A binder for the thioredoxin-dependent peroxiredoxin of Mesorhizobium camelthorni faces a chemically mixed site. A β-strand offers backbone groups that need hydrogen-bond partners, while the neighboring loops present hydrophobic and charged side chains that must be accommodated together. All structures here, and the effects of every sequence change, are computed rather than measured.

The target sequence is: MLQNGDIFPSLTFARAGGGEIHLPGDLAGRFGVILFHRGSWCPYCNAQLAEFARAADTFAEEGIRVVSVSVDDREKSEALADKHKLGFPVGYGADVRAVSAATGAFVNEDPQCLQATGFVINPEGRIVTAVYSTRAIGRLMPTDVLNFVRHLKSLANN

The starting design, an 86-residue minibinder, is: GIDLKEVNSLINEFMYSKGKDPDDYFEVQYQFMEEGGRNVLYIIFYPVENLRVDDDVYEDIVEEIMRFLRRELSRRYPDILILRKR

Structure prediction before any mutation:
Amino acid sequence: MLQNGDIFPSLTFARAGGGEIHLPGDLAGRFGVILFHRGSWCPYCNAQLAEFARAADTFAEEGIRVVSVSVDDREKSEALADKHKLGFPVGYGADVRAVSAATGAFVNEDPQCLQATGFVINPEGRIVTAVYSTRAIGRLMPTDVLNFVRHLKSLANN
Amino acid sequence: GIDLKEVNSLINEFMYSKGKDPDDYFEVQYQFMEEGGRNVLYIIFYPVENLRVDDDVYEDIVEEIMRFLRRELSRRYPDILILRKR
Repeated sequence: MLQNGDIFPSLTFARAGGGEIHLPGDLAGRFGVILFHRGSWCPYCNAQLAEFARAADTFAEEGIRVVSVSVDDREKSEALADKHKLGFPVGYGADVRAVSAATGAFVNEDPQCLQATGFVINPEGRIVTAVYSTRAIGRLMPTDVLNFVRHLKSLANN
Repeated sequence: GIDLKEVNSLINEFMYSKGKDPDDYFEVQYQFMEEGGRNVLYIIFYPVENLRVDDDVYEDIVEEIMRFLRRELSRRYPDILILRKR
């Protein structure tokens, strides 16, 4: 399991729309949000991603970058990104066992997917909070991230 | 560090020891935080939609689980505070 203060593990995913996502390096220099989700079939995952899409301007102002990743194939991931107008990178085709081994994310067996798992990392790639769910409902949301990042910035300025 | 698969297994073992299927009661969220220089593991129990017990019974079950977890884990992980979050 990943805890506060750990460096987020090096993971690489294929990116919807082309190229790759390299974590944590692609998020370096700003606060980062890493969202592993159950897939485009899950209504809670769709709602979560829609909320992050709506927060895009505020996140840009606060210096927060977002990445989402699931086991979905390329076509489903591109459709998900288009559906919600996701301006952030979307990783697809995640290896459930590799991600679970590296992060401790819980796994659903049927359909095989990652359970909702979220991380906030600082500009150096260290975890400042980690949220692990056994299923669908409990997950990291934009207001939680904003409140948390603003709090951390407040401590750094004092 | 603490292994959440072990924590989750302990929750399940407690429930089965009482003749209960945990899937009939809740799903679980775990959150790691640092507060006041201390490492905290928050555990949140989300009741299932079709829960068949009164709120009082549900709360008693969850508090018993939390007592069991603290008893099983505190000596092994003395630097982590294990708390329930509502």

This design, the initial lead, pairs its first strand with the target's strand and rests its first helix against target M1, F106 and Y132. Each variant makes one mutation in the current lead and is compared with it.

## Variant 1: position 27

What is modeled here is E to L at position 27, in the binder's first strand, and it appears to impair binding. Both side chains lie against target R135 and I137, but only glutamate hydrogen-bonds to the backbone of target A136 and I137. Packing alone seems insufficient at this loop, and E27 stays.

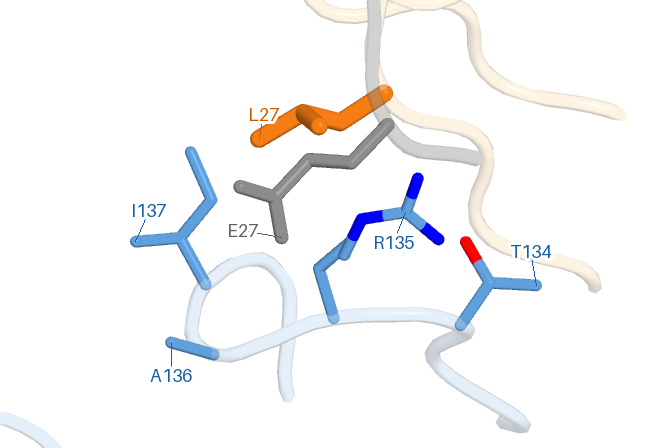
E to L at position 27 beside target R135, A136 and I137, with the old side chain gray, the new one orange and target residues blue. Throughout, dashed lines are the polar contacts of just the one model drawn; the discussion ignores those that don't recur across predictions.

## Variant 2: position 30

Following Y to D at position 30, in the same strand, predicted binding is greatly reduced. The backbone pairing with target Y132 survives, but the contact with target F106 disappears, and binder L4 also loses touch with F106. Replacing a ring with a short, charged group probably disrupts a hydrophobic cluster. Y30 is retained.

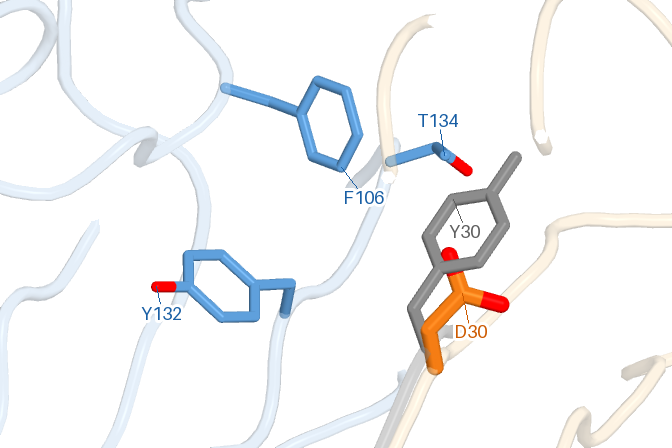
Y to D at position 30, with target F106, Y132 and T134.

## Variant 3: position 2

With I to M at position 2, in the N-terminal loop, the binder is expected to bind less avidly. Either residue only grazes target M1 and Q3, so local contacts do not explain the result. Farther away, binder Q31 and F32 lose hydrogen bonds to target T129. The mutation is dropped.

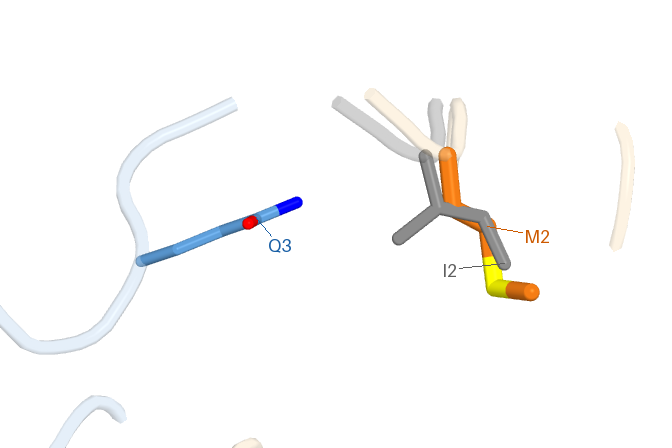
I to M at position 2, with target Q3.

## Variant 4: position 46

Modeling Y to K at position 46, in the binder's second strand, suggests impaired binding. Tyrosine covers target I137 and G138, whereas lysine only brushes G138. A broad ring probably suits this nonpolar stretch better than a flexible, charged chain, and the current lead keeps Y46.

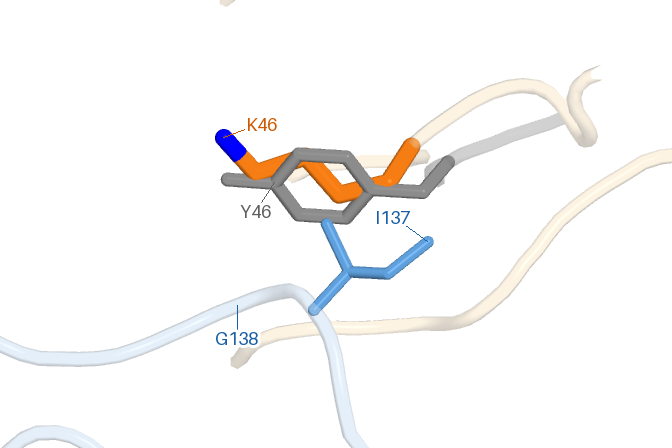
Y to K at position 46, with target I137 and G138.

## Variant 5: position 27

Following E to S at position 27, predicted binding is reduced. Serine still meets target R135 but loses the packing on I137 and the hydrogen bonds to the loop backbone. Together with leucine, this suggests that the position needs both reach and a hydrogen-bond acceptor. Glutamate, which has both, remains.

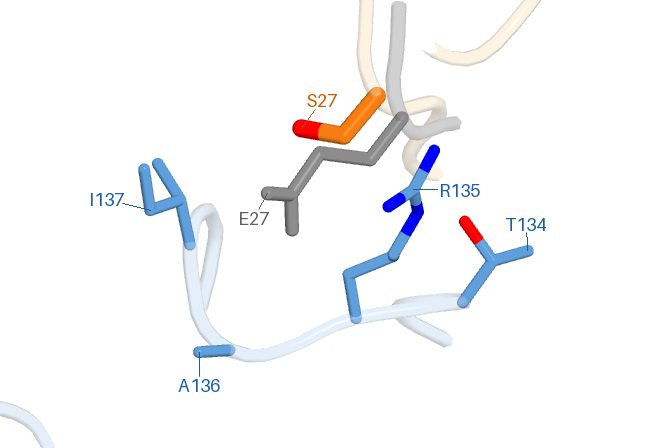
E to S at position 27, with target R135, A136 and I137.

## Variant 6: position 5

With K to R at position 5, in the first helix, the binder is predicted to bind more avidly. Lysine makes only glancing contacts. Arginine packs against target M1 and hydrogen-bonds to target S100 and the backbone of G104 and A105, although binder N8 loses contact with target F106. Since the charge is unchanged, the gain probably comes from the guanidinium group's ability to serve several acceptors at once. This variant becomes the current lead.

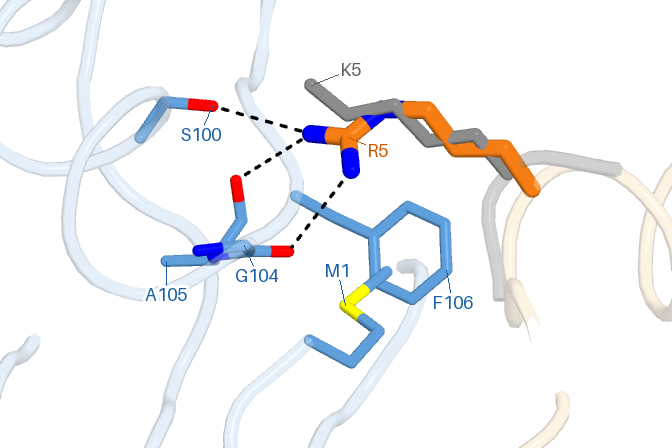
K to R at position 5, with target M1, S100, G104, A105 and F106.

## Variant 7: position 4

The modeled change is L to F at position 4, in the same helix, and it appears to impair binding severely. Phenylalanine touches the same target residues, M1, F106 and Y132, yet hydrogen bonds are lost from binder R5 to target G104 and from binder Q31 and F32 to target T129. The larger ring may displace its neighbors. L4 stays.

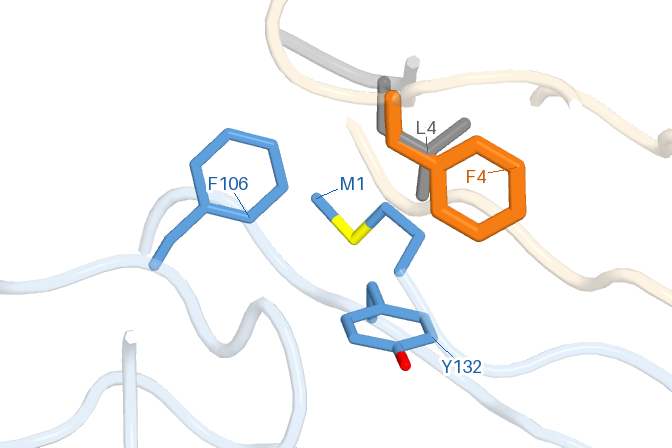
L to F at position 4, with target M1, F106 and Y132.

## Variant 8: position 3

Following D to M at position 3, in the N-terminal loop, predicted binding falls sharply. Both residues scarcely reach target M1, leaving no direct explanation. Binder R5 loses its packing on target M1 and its bond to G104, so aspartate may help position the start of the helix, as it often does in proteins. D3 is kept.

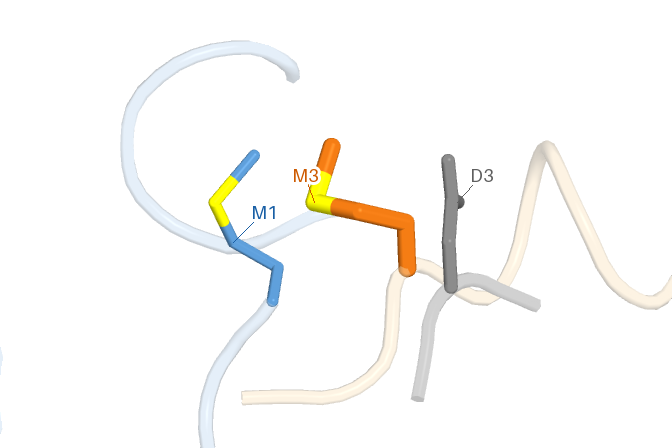
D to M at position 3, with target M1.

## Variant 9: position 30

With Y to F at position 30, the binder is expected to bind much as before. Phenylalanine preserves the packing on target F106 and the backbone pairing with target Y132. Read alongside aspartate, this suggests that the ring matters and the hydroxyl is dispensable. The current lead is unchanged.

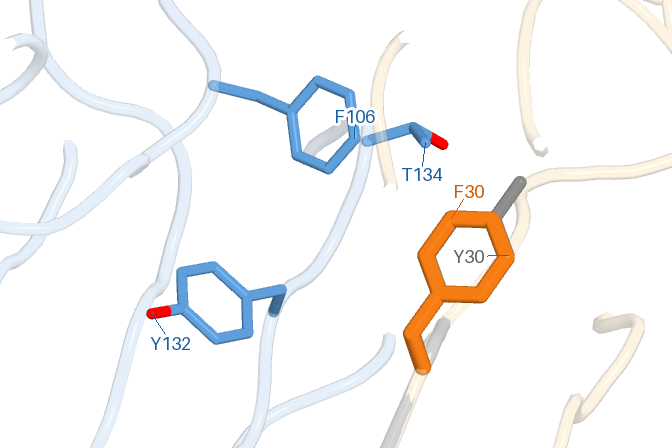
Y to F at position 30, with target F106, Y132 and T134.

## Variant 10: position 31

What is modeled next is Q to K at position 31, in the first strand, and it appears to weaken binding greatly. Lysine still lies against target V131 but lacks glutamine's hydrogen bond to target T129. Exchanging a neutral amide for a charge may be costly in a partly covered position. Q31 remains.

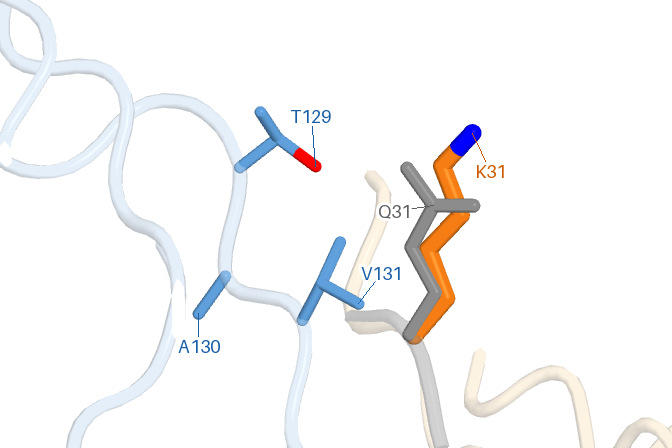
Q to K at position 31, with target T129, A130 and V131.

## Variant 11: position 33

Following M to L at position 33, farther along that strand, predicted binding is enhanced. Both residues contact target F148, but with leucine the binder's backbone hydrogen-bonds to target N4. Binder N39 also bonds to N4, and binder F32 gains packing on target A130. The branched side chain may seat this end of the strand better. The variant becomes the current lead.

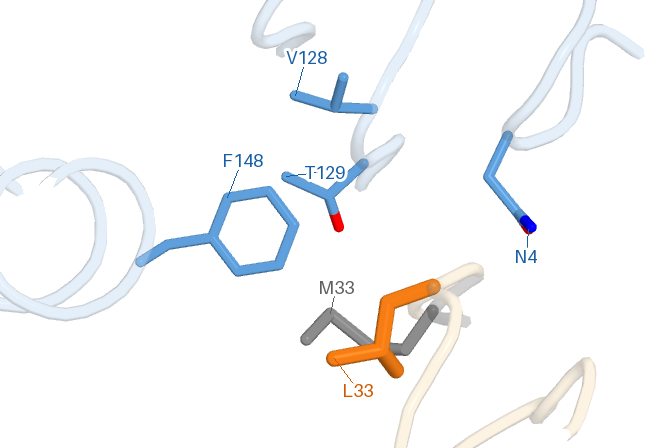
M to L at position 33, with target N4, V128, T129 and F148.

## Variant 12: position 2

With I to L at position 2, the binder is predicted to bind far less avidly. Contact with target M1 and Q3 remains marginal, but binder R5 loses its bonds to the backbone of target G104 and A105. As methionine also fares worse, isoleucine's β-branched shape may support the binder's own structure, though the contacts cannot establish this. I2 stays.

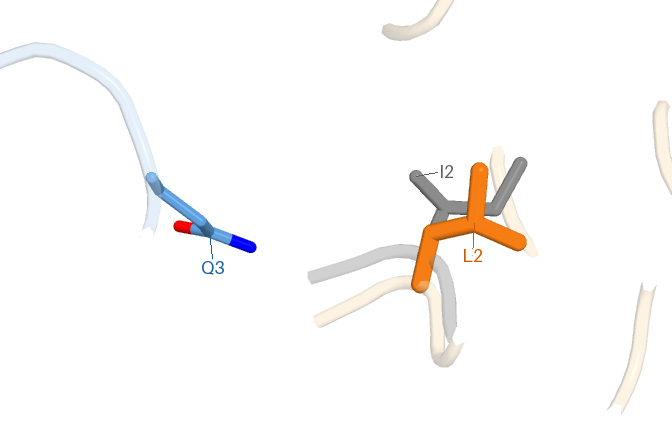
I to L at position 2, with target Q3.

## Variant 13: position 29

Modeling Q to M at position 29, in the first strand, suggests enhanced binding. In the current lead, glutamine lies against target V131 and G138 and hydrogen-bonds to the backbone of R139. Methionine gives up that bond but packs against all three, while binder Y30 gains contact with target T134. A flexible hydrophobic chain apparently suits this patch better than an amide. The mutation is carried forward.

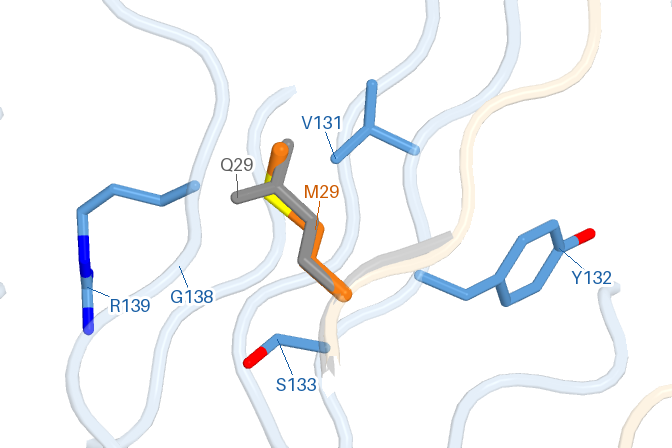
Q to M at position 29, with target V131, G138 and R139.

## Variant 14: position 17

Following S to A at position 17, in the first helix, predicted binding is essentially unaltered. Neither residue makes a persistent contact with the target, and the loss of packing between binder F32 and target A130 has no evident cost. The mutation is not adopted.

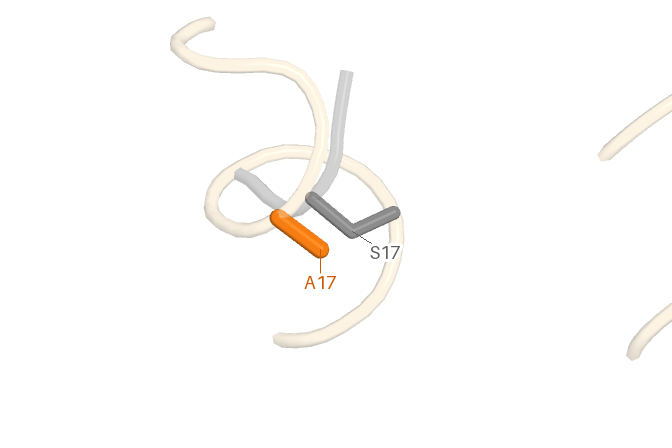
S to A at position 17, with no target residue near enough to be drawn.

## Variant 15: position 13

With E to D at position 13, also in that helix, the binder is expected to bind about as well as before. The side chain shortens but keeps its charge, and neither form engages the target steadily. E13 is retained.

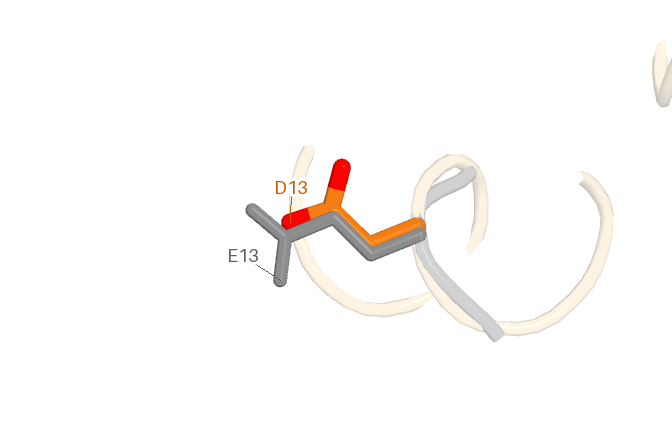
E to D at position 13, with no target residue near enough to be drawn.

## The resulting design

The best design is variant 13, combining K to R at position 5, M to L at position 33 and Q to M at position 29. Its interface is modeled with confidence, and its predicted binding far exceeds that of the starting design.

Its sequence is: GIDLREVNSLINEFMYSKGKDPDDYFEVMYQFLEEGGRNVLYIIFYPVENLRVDDDVYEDIVEEIMRFLRRELSRRYPDILILRKR

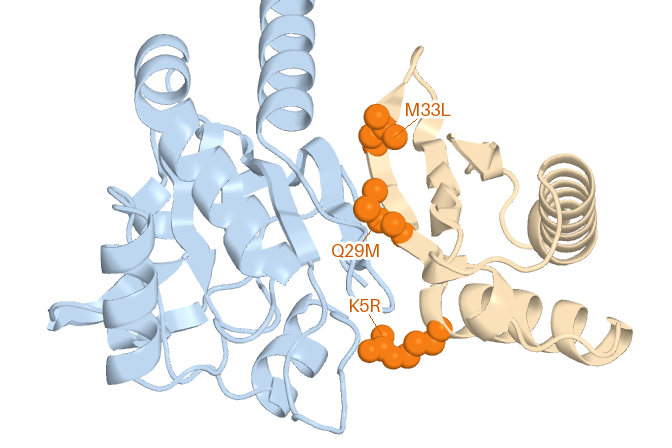
The final complex, with the target pale blue, the binder pale orange and the side chains that differ from the start as orange spheres.

The predictions favor a binder strand whose residues 28, 30 and 32 pair with the backbone of target T134, Y132 and A130. Along it, they favor methionine at 29 over target V131, an aromatic ring at 30 against F106, glutamine at 31 for T129, and leucine at 33, whose backbone meets target N4. The target's R135 to G138 loop is best served by binder Y46 and by E27, which bonds to the loop backbone and, like binder D23, forms a salt bridge with R135 in the final model. On the helix, the preference is for leucine at 4 and for arginine at 5, which reaches target S100, G104 and A105.

The predictions disfavor extra bulk at binder position 4, loss of the carboxylate at 27, aspartate at 30, and lysine at 31 or 46. Conservative changes at 13 and 17 appear harmless, but binder I2 and D3 are best preserved despite their slight contact with the target.